Student: The target is the RNA polymerase alpha subunit C-terminal domain-containing protein from Roseivirga.

Target sequence: MIDDIFFKRFTMEELTKLKSYIERIKTQRESKLPTEIKESDVSIRCKDFLLGLEIDSWPQLEDFSENEIKKAKNMGTKIFREISKELRKRGLKLKIEG

Starting minibinder: SYEELQKAVDEFMNASPEEQQKMMPRLVELIKKQLKENPELVDQLSELVIFEEAIKNAQTPIQKAKVILQRDIVLDALMKILEEMMQ

Tutor: Every structure and binding change here is a computational prediction, not a measurement.

Student: Should the K64M/L69E variant of the binder bind worse than the starting sequence?

Tutor: Yes, it is predicted to bind worse. The edits remove a positive charge and add a negative one in the binder's fifth helix. Neither design docks convincingly, so contacts cannot explain the drop. The start remains the parent sequence, the one we edit next.

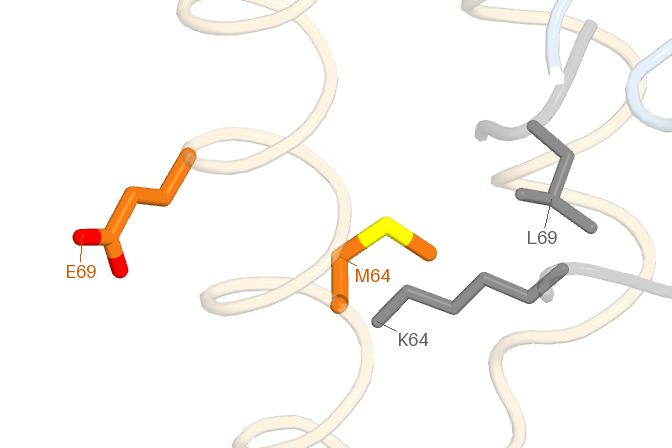
K64M/L69E with the old binder overlaid on the new pose, old side chains gray and new ones orange; target residues, blue in these close-ups, are too distant to appear. Each close-up shows one of several predicted models, with close polar atoms joined by dashes; the text counts only contacts that most of the models share.

Student: How does F12W/S16A/Q20D/D72E alter recognition of the target?

Tutor: Predicted recognition worsens. The edits span the first two helices, the loop between them and the fifth helix, but the binder's placement stays uncertain and none can be singled out.

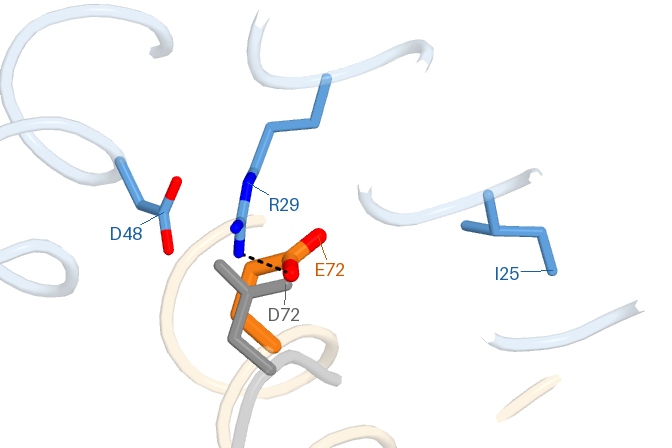
D72E with target I25, R29 and D48.

Student: Does K32A/K36R/I62V/L75M bind more tightly?

Tutor: No, computed binding is weaker. Two lysines change in the second helix and two hydrophobic residues in the fifth, with no reliable interface to show why that hurts.

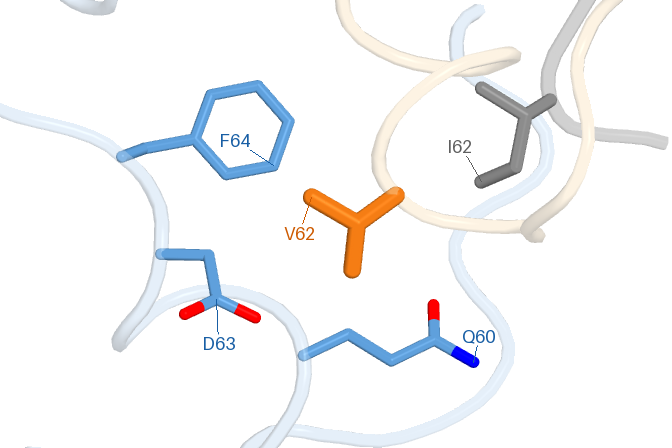
I62V with target Q60, D63 and F64, the old binder overlaid on the new pose.

Student: Should P61F/M85L bind worse than the parent sequence?

Tutor: Yes, worse in the prediction. Hydrophobic replacements near opposite ends of the fifth helix still leave the binding mode unresolved.

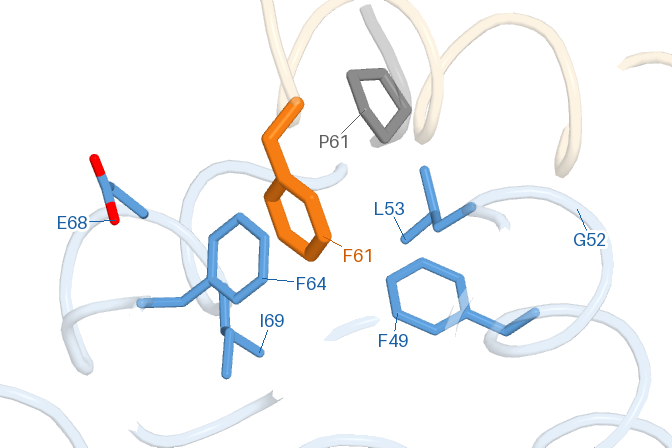
P61F with target F49, L53, F64 and I69.

Student: What does S16P/V42I/S46Q/L69E do to recognition?

Tutor: It is expected to worsen. These edits touch the first loop and the third and fifth helices, again without yielding trustworthy contacts.

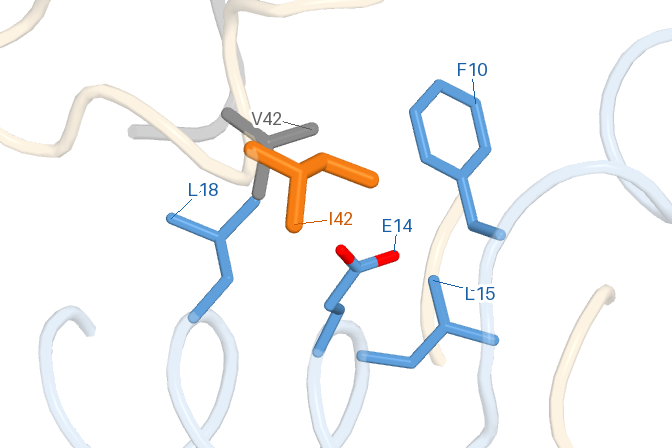
V42I with target F10, E14, L15 and L18.

Student: Is binding tighter with L35I/L78R?

Tutor: No, it is modelled as weaker. Arginine puts a charge in place of a greasy side chain in the fifth helix, but the docking is uncertain and the second-helix edit could also matter. The parent sequence is still the start.

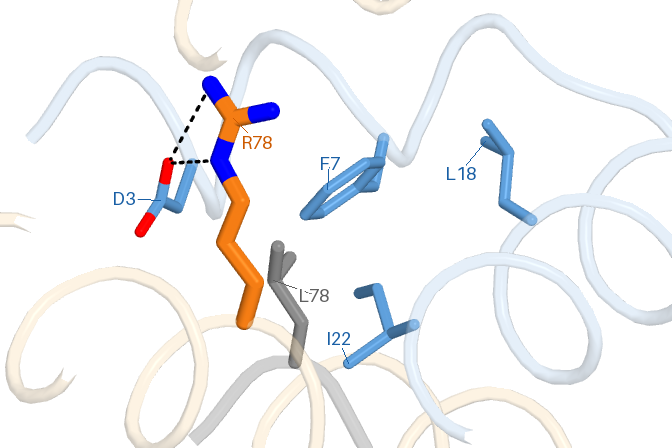
L78R with target D3, F7, L18 and I22.

Student: Should L48Q bind worse?

Tutor: No, it should bind better, according to the prediction. The complex now has a credible arrangement, with binder Q48, in the loop after the third helix, lying against target Y21. Glutamine can rest on an aromatic ring while keeping a polar tip, which may suit a partly exposed site better than leucine. This variant becomes the parent sequence.

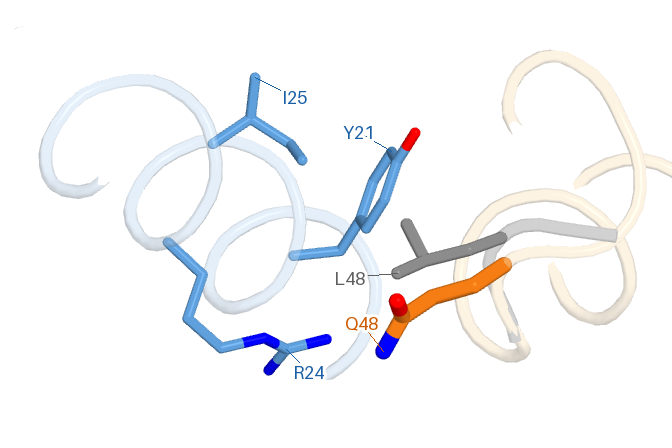
L48Q with target Y21, R24 and I25.

Student: How does I68V/L75V affect recognition?

Tutor: Predicted recognition improves. Both edits shorten side chains in the fifth helix. Binder I68 only grazed target D48 and G52, whereas V68 sits against G52. Binder V75 keeps the leucine's contacts with target I22 and I25 but gives up Y21.

Elsewhere, binder D72 reaches target D48, and binder N14 and K66 hydrogen-bond to the target backbone, while binder L45 and S46 leave target L18 and binder Q48 leaves Y21. Smaller side chains may let the helix settle closer, though neither edit is tested alone. Both carry forward.

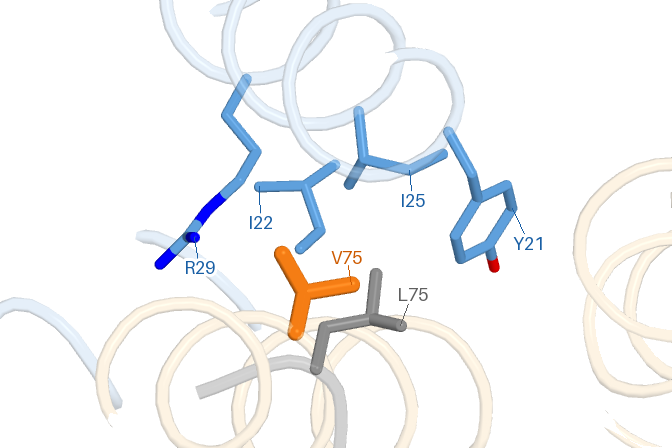
L75V with target Y21, I22, I25 and R29.

Student: Does P17D/K36W/D43Q/S46E bind more tightly than that parent sequence?

Tutor: Yes, tighter binding is predicted. In the second helix, binder P17 just brushed target S43, while D17 forms a salt bridge with target K78. Binder W36 trades the lysine's contact and backbone hydrogen bond with target R9 for packing against K8 and F10, plausible partners for a broad ring.

In the third helix, binder Q43 replaces a salt bridge to target K17 with a hydrogen bond. Binder E46 stays against K17 and adds a hydrogen bond with target R24 involving the backbone. Binder M13 and A15 also gain backbone hydrogen bonds with target M75 and N74, although contacts with target F6 go. The credit belongs to the set, and all four edits join the parent sequence.

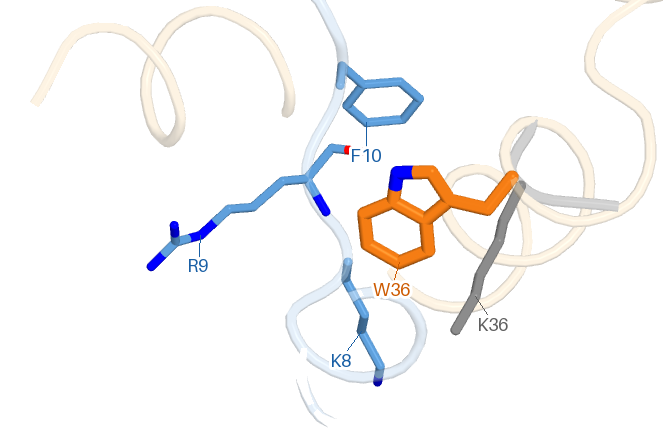
K36W with target K8, R9 and F10, the old binder overlaid on the new pose.

Student: Should L69E on its own bind worse?

Tutor: Yes, far worse in the prediction. Binder L69, in the fifth helix, nestles against target R45, F49 and I79. Glutamate abandons them to hydrogen-bond with target N74, and the backbone hydrogen bonds of binder M13 and A15 disappear. A charged group probably fits poorly in this largely hydrophobic site, so the leucine stays.

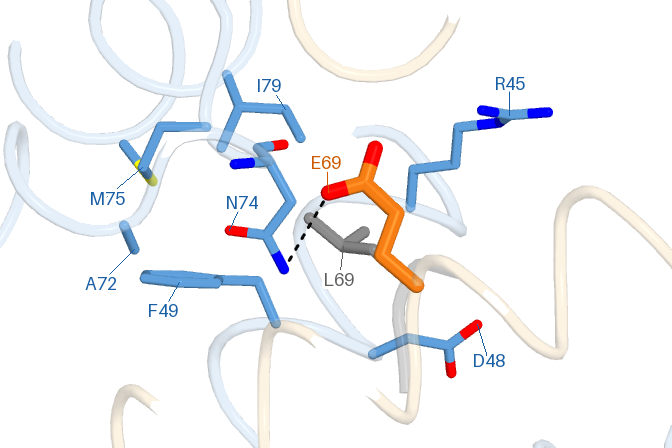
L69E with target R45, F49, N74 and I79.

Student: How does A15F/L69I/R71K/M79Y change recognition?

Tutor: Computed recognition worsens greatly. In the first loop, binder F15 loses alanine's backbone hydrogen bond with target N74 and finds no lasting partner. In the fifth helix, binder I69 keeps target R45 and F49 but exchanges I79 for D48 and M75. Binder K71 touches target I25 as arginine did, while binder Y79 only skims target I22 and K26, where methionine fitted closely. The rigid rings may be awkward here, but the blame cannot be divided. None is kept.

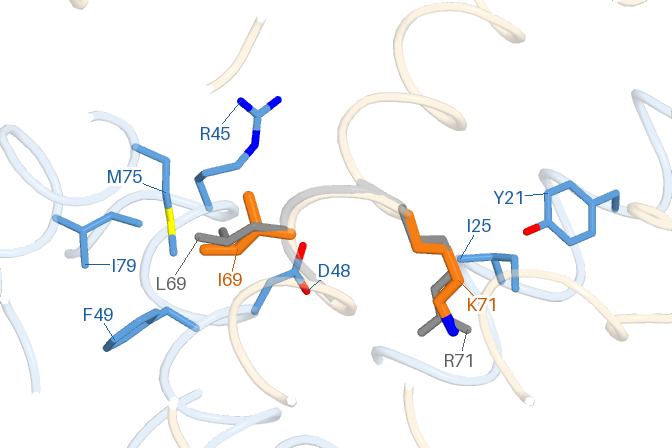
L69I and R71K with target I25, R45, F49 and I79.

Student: Does I55E tighten binding?

Tutor: No, predicted binding is much weaker. Neither residue at this fourth-helix position has a stable contact with the target, so direct contacts do not explain it. Elsewhere, binder E46 gains a salt bridge with target R24, but binder K32 and L35 lose target F10 and L18, and the backbone bond between binder M13 and target M75 breaks. Perhaps isoleucine supports the binder's own fold. It stays.

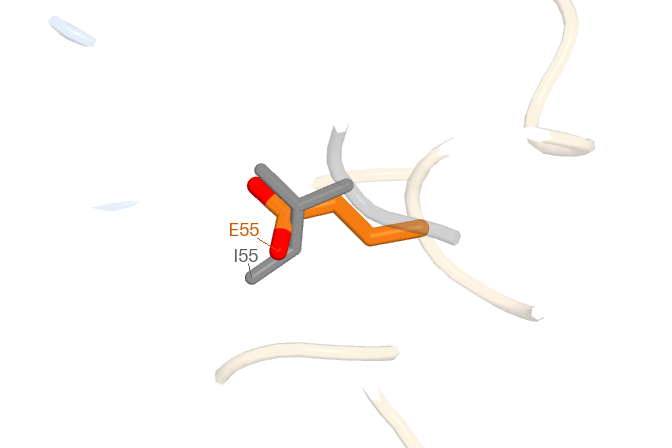
I55E, with no target residue near enough to draw.

Student: Should V42I/D72N bind worse than the parent sequence?

Tutor: No, it is predicted to bind about the same. In the third helix, binder I42 keeps valine's contacts with target E14, K17 and L18 and adds F10. Binder D72 formed salt bridges with target R29 and R45 but sat near the like-charged D48. Asparagine gives up the bridges, still touches R29 and hydrogen-bonds to D48. Lost attraction and relieved repulsion may roughly cancel, though the other edit could contribute. The backbone bonds of binder M13 and A15 also go, while N14 gains one. The parent sequence is unchanged.

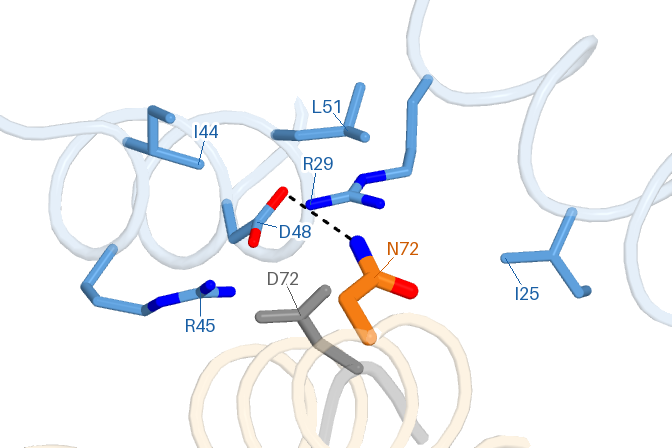
D72N with target R29, R45 and D48.

Student: What happens to recognition with L82D?

Tutor: It is predicted to worsen sharply. Binder L82, late in the fifth helix, fits among target L15, L18, K19 and I22. With aspartate, the complex no longer has a dependable arrangement. Burying a short, charged side chain in that greasy patch is probably too costly, even with a lysine nearby. Leucine stays.

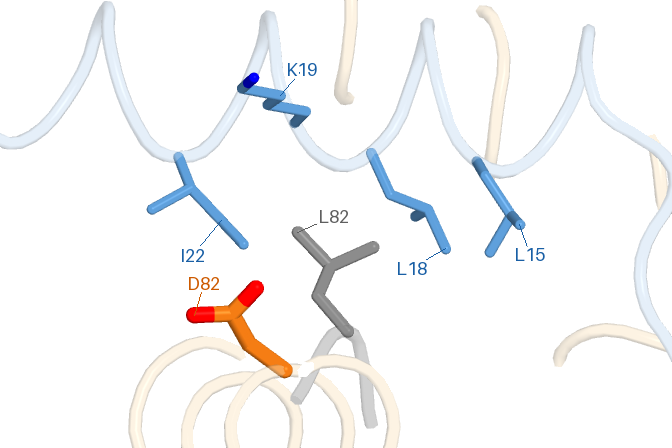
L82D with target L15, L18, K19 and I22, the variant overlaid on the earlier design's pose.

Student: Does S16L/E29Q/E46Y/I81L bind more tightly?

Tutor: No, modelled binding is far weaker. In the parent sequence, binder S16 grazes target N74, binder E29 has no regular partner, binder E46 meets target K17 and R24, and binder I81 rests on target F10. The variant cannot be placed reliably. Removing an acid beside basic residues may hurt, but any of the edits could be responsible, and all are dropped.

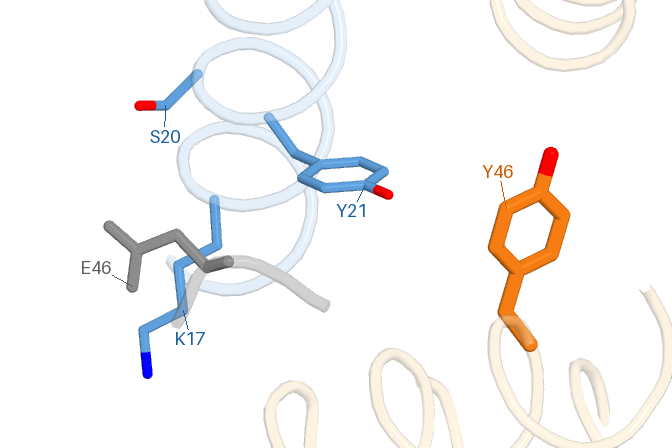
E46Y with target K17, S20 and Y21, the variant overlaid on the earlier design's pose.

Student: Should L69M bind worse?

Tutor: Yes, the prediction is worse. Methionine retains leucine's contacts with target R45, F49 and I79 and adds D48 and M75, so touching more is no guarantee. Binder M13 and A15 lose their backbone bonds, but that also happens with V42I/D72N at no clear cost. The site may simply prefer leucine's shape to a longer, more flexible chain. The edit is not kept.

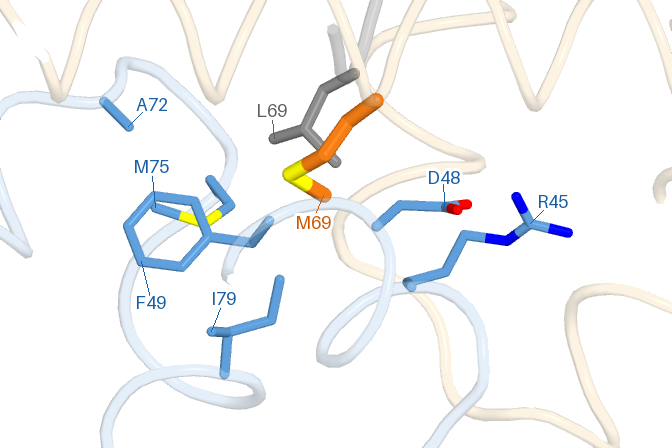
L69M with target R45, D48, F49, M75 and I79.

Student: Which design is best overall?

Tutor: The one combining L48Q, I68V/L75V and P17D/K36W/D43Q/S46E. It is predicted to bind far better than the start, and its modelled interface is well defined.

Final sequence: SYEELQKAVDEFMNASDEEQQKMMPRLVELIKKQLWENPELVQQLEEQVIFEEAIKNAQTPIQKAKVVLQRDIVVDALMKILEEMMQ

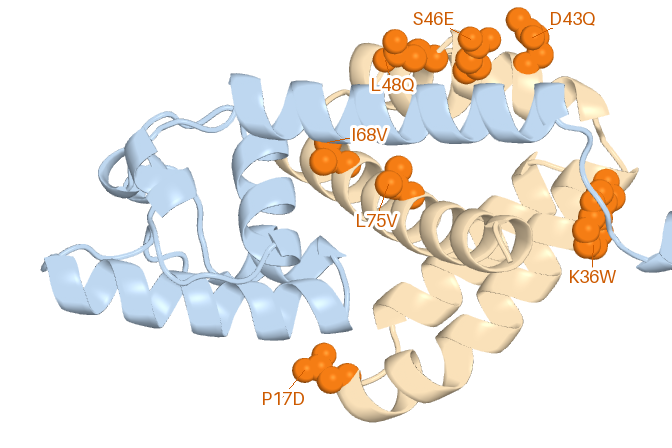
The final complex, with the target pale blue, the binder pale orange and side chains that differ from the start as orange spheres.

Student: What does this target want from a binder?

Tutor: The predictions favor a largely hydrophobic fifth helix spanning two patches. Binder V75, L78, M79 and L82 cover the one around target L18 and I22, while binder A65, V68 and L69 cover the one around target F49 and G52. Leucines at binder positions 69 and 82 have the clearest support, and valines at 68 and 75 are favored as a pair. Between the patches, binder D72 and D76 pair with target R45, although asparagine at 72 is tolerated alongside V42I.

Around the edges, the predictions favor binder Q48 beside target Y21. As a group, they also favor binder D17 by target K78, binder W36 against target F10, and binder Q43 and E46 near target K17.

They argue against acids at binder positions 69 and 82, against methionine at 69 despite its extra contacts, and against putting a charge in place of binder I55, which matters without steadily touching the target.